# Side-chain preferences at a nanobody interface with an HTH iclR-type domain

The target was an HTH iclR-type domain-containing protein from Halobacteria.

Target sequence: MGENRPRNDSGQYVTTRSPDDVLAAMEPLEPYTTGELADNLGWPRRTVYELLTTLEERGDVRKKKPEPRRAIWIRPEDTA

Starting nanobody, numbered sequentially along the chain: EVQLVESGGGLVQAGGSLRLSCVASGITLSGRPIAWYRQPPGNERDWVATILSIRWSSADSVKGRFTVSRDNAKNTLYLQMNSLEPEDTATYYCWDFDNDIWGQGTLVTVSS

All structures and binding outcomes described here were predicted by computation; none was measured.

## CDR3 and the neighbouring loops

The first variant, F97E+D98E, was predicted to bind far worse than the starting design, which remained the incumbent. In the nanobody's CDR3, F97 had rested against target strand residues R62, K63, K64, I72 and I74, while D98 formed a salt bridge with target R62. The variant could not be placed reliably. Although this surface is basic, its isoleucines and the aliphatic stems of its charged residues may suit a ring better than a carboxylate.

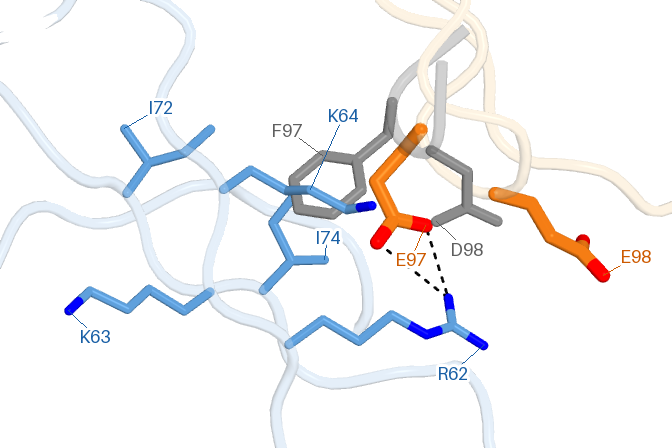
F97E+D98E beside target R62, K63, K64, I72 and I74, with old side chains gray, new ones orange and target residues blue. In every panel, a dashed line is a polar contact in that particular model; the text follows the consensus of the predictions, so the two can differ.

T50M+F97Y was predicted to weaken binding. T50, in CDR2, had touched target L29 and hydrogen-bonded to its backbone. Methionine lacks threonine's hydroxyl, but without a dependable model of the complex, neither substitution could be blamed.

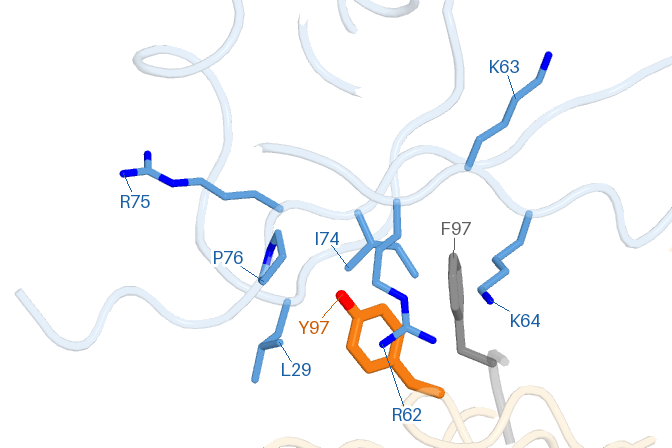
F97Y with target residues including R62, K63, K64 and I74.

P33I+D100N was predicted to boost binding greatly and became the incumbent. In CDR1, isoleucine kept proline's contact with target R62 and also reached I74. In CDR3, asparagine stayed against target K64 and added a hydrogen bond to the K65 backbone, while nanobody W95 gained contact with target P66. Fuller hydrophobic packing and the new bond may both have contributed.

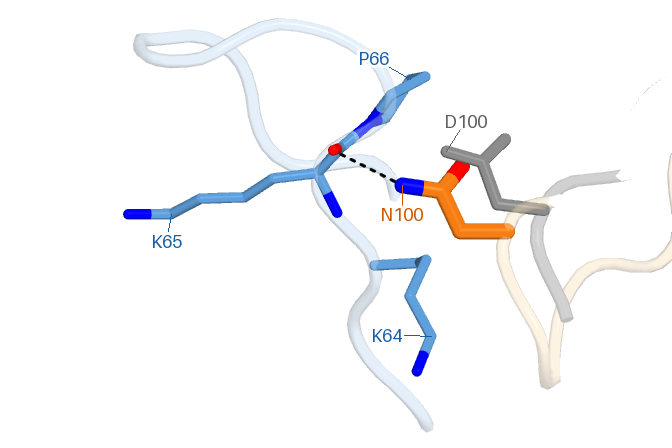
D100N beside target K64, K65 and P66.

I33S+S57Y was predicted to diminish binding sharply. Serine removed the hydrocarbon that had covered target R62 and I74, and tyrosine added bulk where CDR2 residue S57 had only grazed target P28 and L29. No reliable binding arrangement emerged to show which mattered.

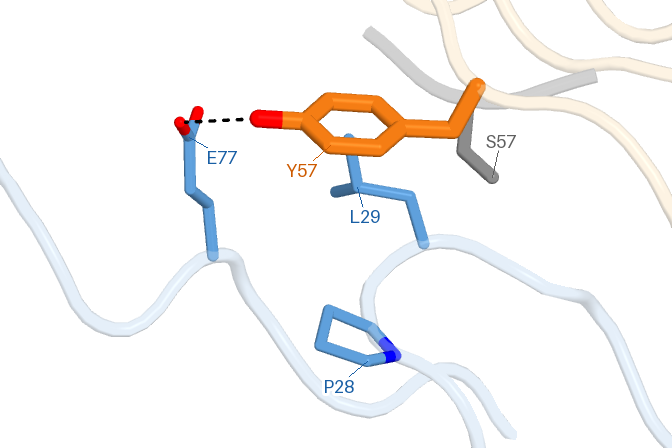
S57Y near target P28, L29 and E77.

S57L+F97Y was also predicted to bind far worse. It enlarged the nanobody side chain beside target P28 and L29 and added a hydroxyl to the ring facing the target strands. Its placement was again too uncertain for contacts to explain the loss.

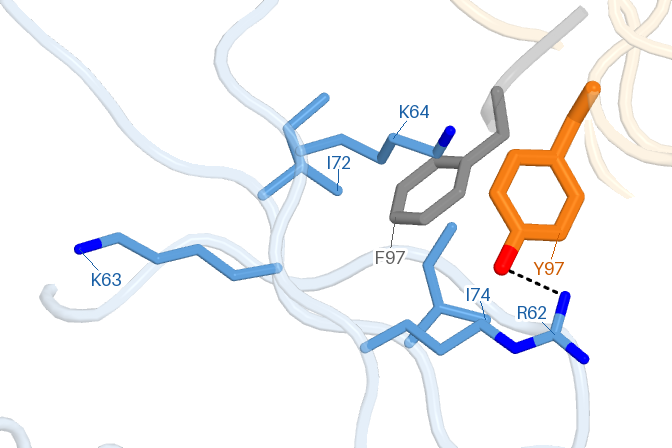
F97Y beside target R62, K63, K64, I72 and I74.

S57L+F97I was predicted to weaken binding severely. Nanobody L57 lay against target E27 and E30, acidic partners poorly matched to a hydrocarbon. I97 retained target K64 and I74 but gave up the phenyl ring's contacts with R62 and K63, so either change could have been costly.

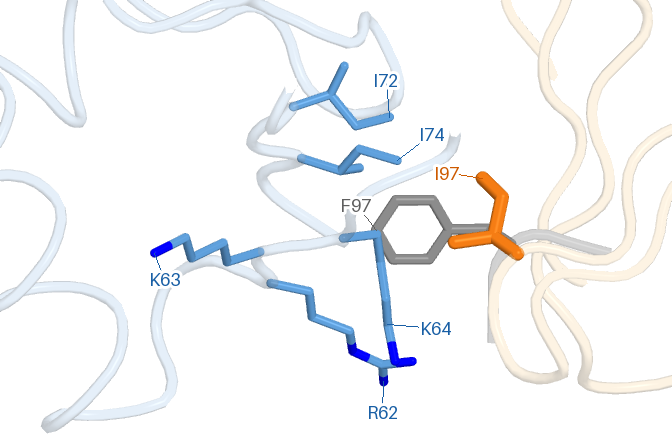
F97I among target R62, K63, K64, I72 and I74.

With W56H+N100L, the nanobody was predicted to bind worse. Its position 56 merely brushed target L29 with either side chain. L100 touched target K64, K65 and P66 but lost the hydrogen bond to the K65 backbone, and nanobody W95 parted from target K64. The added nonpolar contact perhaps failed to repay these losses.

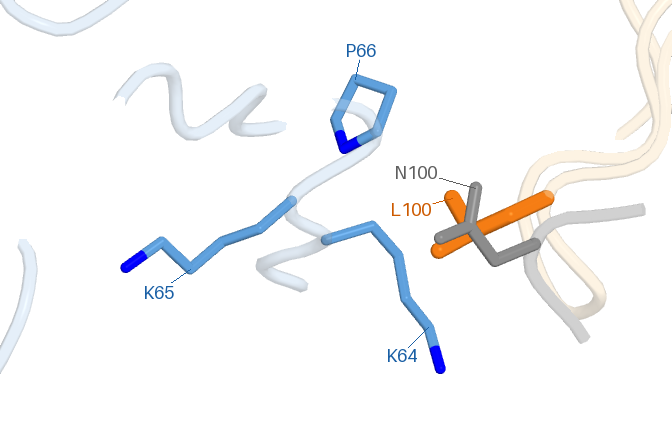
N100L alongside target K64, K65 and P66.

I33F+S57A was predicted to diminish binding greatly. Nanobody F33 kept target I74 but left R62 for L29 and P76, whereas A57 stayed as marginal as serine had been. This suggested that the ring fitted less well than isoleucine, although the pairing prevented a firm attribution.

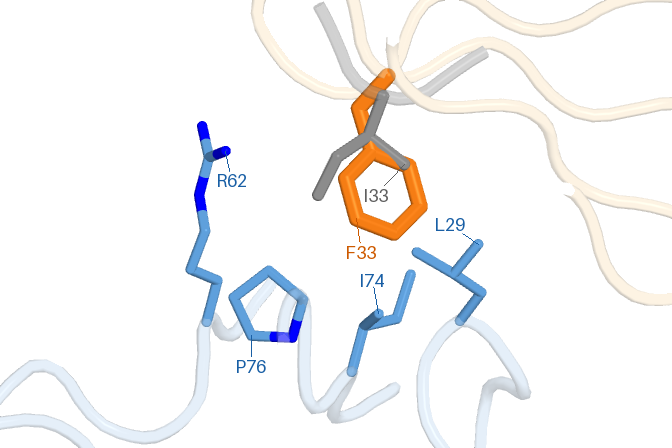
I33F with target L29, R62, I74 and P76.

W95I+F97Q was predicted to bind far worse. It removed both CDR3 aromatics: W95, which had contacted target K64, P66 and I72, and F97, which had spanned target R62 to K64 and I74. No trustworthy complex was obtained, plausibly because so much packing surface disappeared at once.

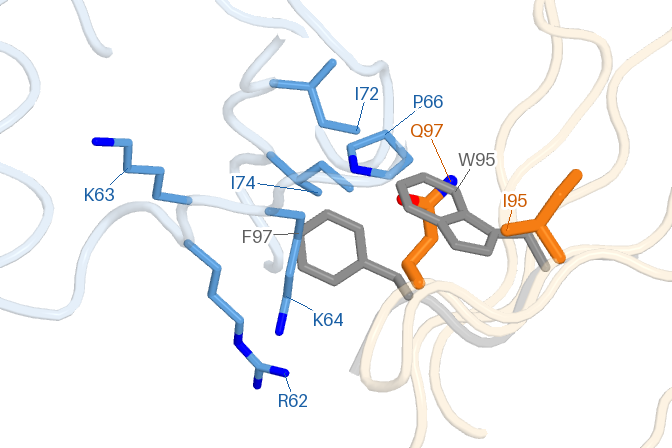
W95I+F97Q facing target R62, K63, K64, P66, I72 and I74.

## CDR2 and the target loops

L52Y+W56T was predicted to strengthen binding, and both substitutions joined I33 and N100 in the incumbent. Tyrosine preserved leucine's packing against target L29 and P76 and added a hydrogen bond to R62, while T56 remained peripheral. Nanobody S57 settled against target L29, although D98 lost a backbone hydrogen bond to target K64 and N100 lost its packing there. Tyrosine's combination of ring and hydroxyl offered a likely explanation, but it was not tested alone.

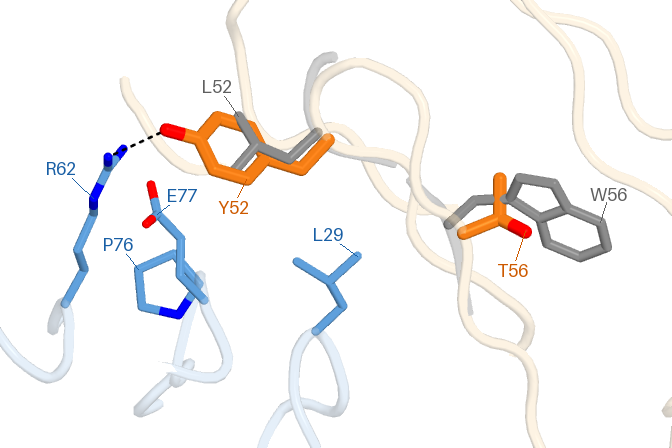
L52Y+W56T near target L29, R62, P76 and E77.

Against this incumbent, Y52W+S57V was predicted to bind much worse. Tryptophan contacted target L29, P76 and E77 but made no hydrogen bond to R62, and valine kept serine's contact with target L29. Nanobody R55 gained a salt bridge with target E77. The missing bond or the added bulk may have outweighed the new contacts.

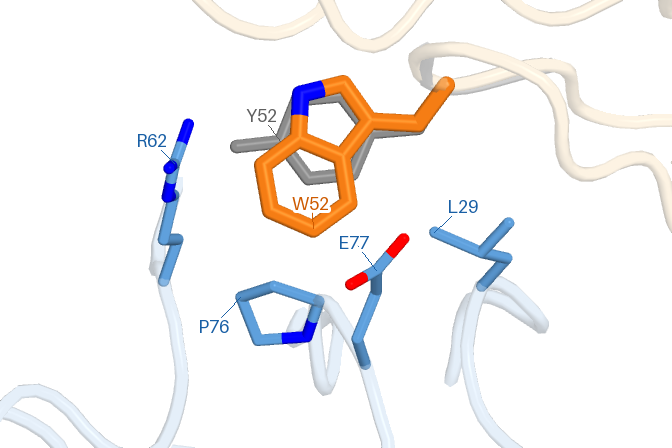
Y52W beside target L29, R62, P76 and E77.

## CDR3 and the target strands

F97T+D98N was predicted to weaken binding greatly. The nanobody adopted a different orientation, in which T97 touched target P66 instead of the strands. N98 hydrogen-bonded to target K64, replacing aspartate's salt bridge with R62. The ring and the charge together had probably helped to fix the earlier orientation.

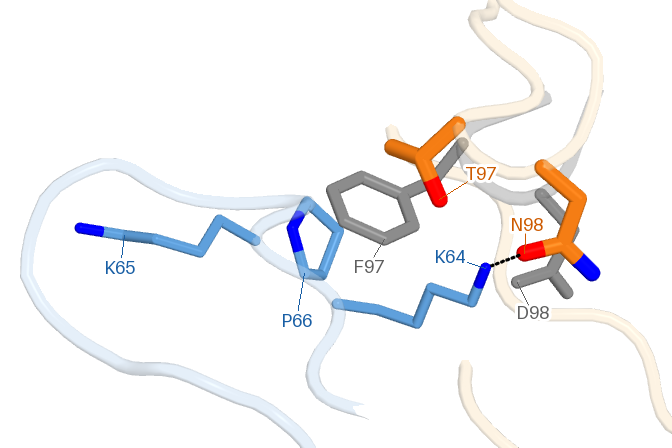
F97T+D98N with target K64, K65 and P66, the old binder superimposed on the new pose.

W95M+F97Y was predicted to leave binding about unchanged and was not carried forward. Methionine kept only target P66, while tyrosine covered target K64, P66, I72 and I74, partly taking over tryptophan's role. Nanobody D98 switched its salt bridge from target R62 to K64, and nanobody S57 and W102 gained hydrogen bonds to the backbones of target P28 and P66, respectively. Tyrosine at 97, previously seen in two losing pairs, was thus tolerated here, perhaps because methionine left it room.

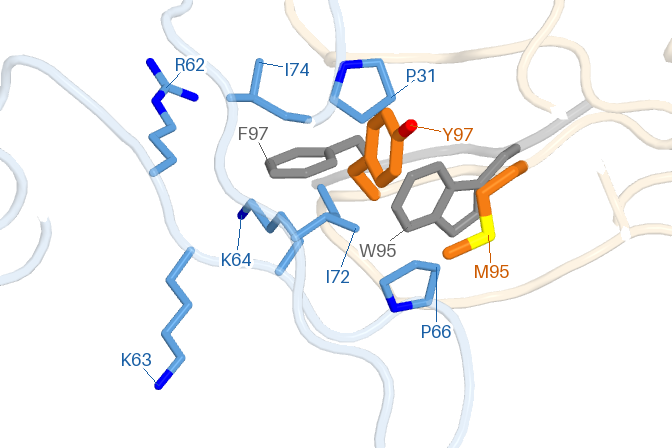
W95M+F97Y among target residues including R62, K64, P66, I72 and I74.

## CDR1, CDR2 and the loop around target L29

T50F+R55M was predicted to diminish binding sharply. Phenylalanine touched target L29, P31 and I74 but forfeited threonine's hydrogen bond to the L29 backbone. Methionine lay against target P28 and L29, whereas arginine had only skimmed L29 and E77. Nanobody framework residue E44 also came near target E67, so charge repulsion may have compounded the lost bond.

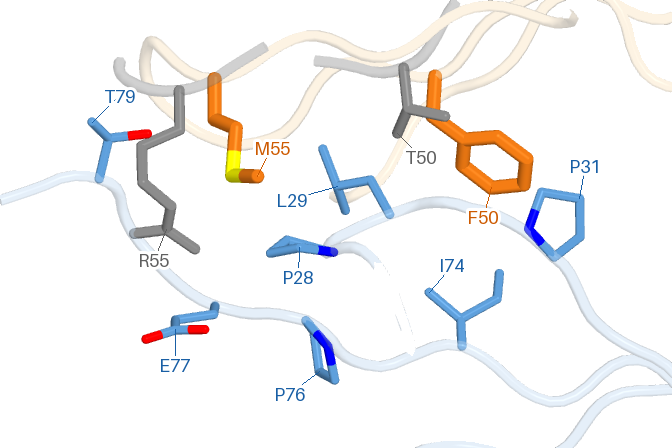
T50F+R55M with target residues including P28, L29, P31, I74 and E77.

I33V+T50P was predicted to bind far worse. The nanobody shifted, with V33 keeping target I74 but trading R62 for L29 and P31, and P50 making no stable contact. Its framework lost the E44 salt bridge to target R70 and the W47 packing against target E30 and P31, although CDR3 gained contacts with target I72 and K64. Proline, which cannot donate a hydrogen bond, may have released an anchor on target L29.

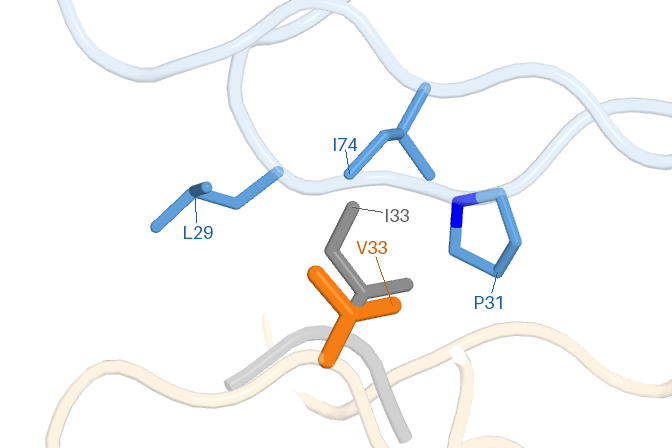
I33V near target L29, P31 and I74, the old binder superimposed on the new pose.

R32D+S57K was predicted to strengthen binding and became the incumbent. Lysine kept serine's contact with target L29 and formed a salt bridge with E27, a plausible benefit of a long, positively charged side chain beside an acidic loop. Nanobody F97 regained target I72, and N100 regained target K64. CDR1 position 32 made no persistent contact before or after, so contacts could not explain any part it played.

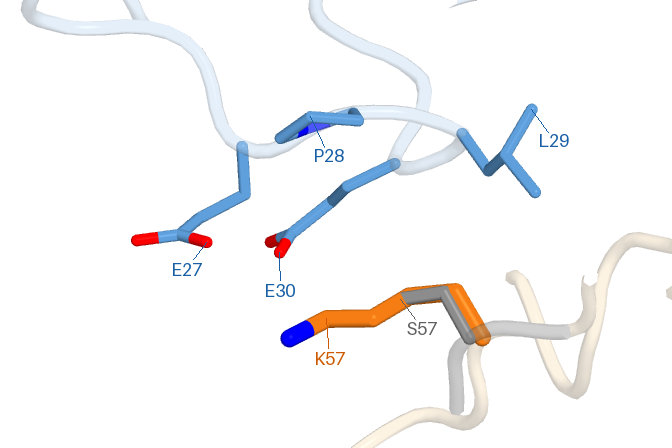
S57K beside target E27, P28, L29 and E30.

## The interface as a whole

The best design carried R32D+P33I+L52Y+W56T+S57K+D100N. Its interface was modelled with confidence, and it was predicted to bind far better than the starting nanobody.

Final sequence: EVQLVESGGGLVQAGGSLRLSCVASGITLSGDIIAWYRQPPGNERDWVATIYSIRTKSADSVKGRFTVSRDNAKNTLYLQMNSLEPEDTATYYCWDFDNNIWGQGTLVTVSS

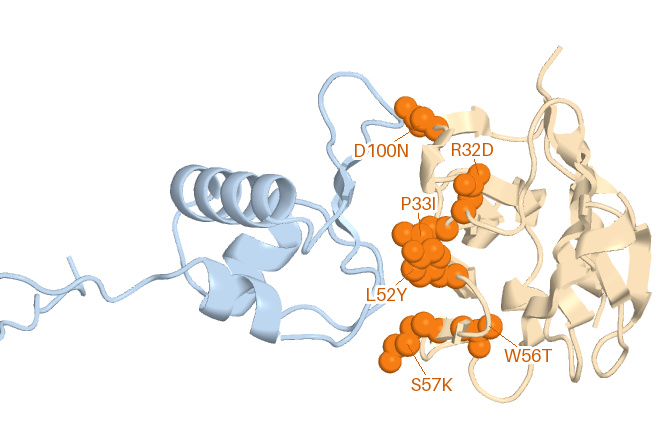
The final complex, with the target pale blue, the binder pale orange and side chains that differ from the start as orange spheres.

Because substitutions came in pairs, preferences at single positions remained inferences. Against the target strands, the predictions favored isoleucine at nanobody position 33, an aromatic ring at 97 supported by W95, and an acidic D98 opposite target R62. Around this core they favored side chains that combined packing with a polar bond: T50 to the target L29 backbone, Y52 to target R62, K57 to target E27 and N100 to the target K65 backbone. Nanobody R55 bonded to the target P76 backbone, and framework residues E44, W47 and W102 completed the interface.

The predictions disfavored variants with a nonaromatic residue at 97, a smaller or bulkier replacement for I33, or a hydrophobic residue at 57. They also disfavored those that gave up a hydrogen bond at 50, 52 or 100, even when the new side chain touched more of the target.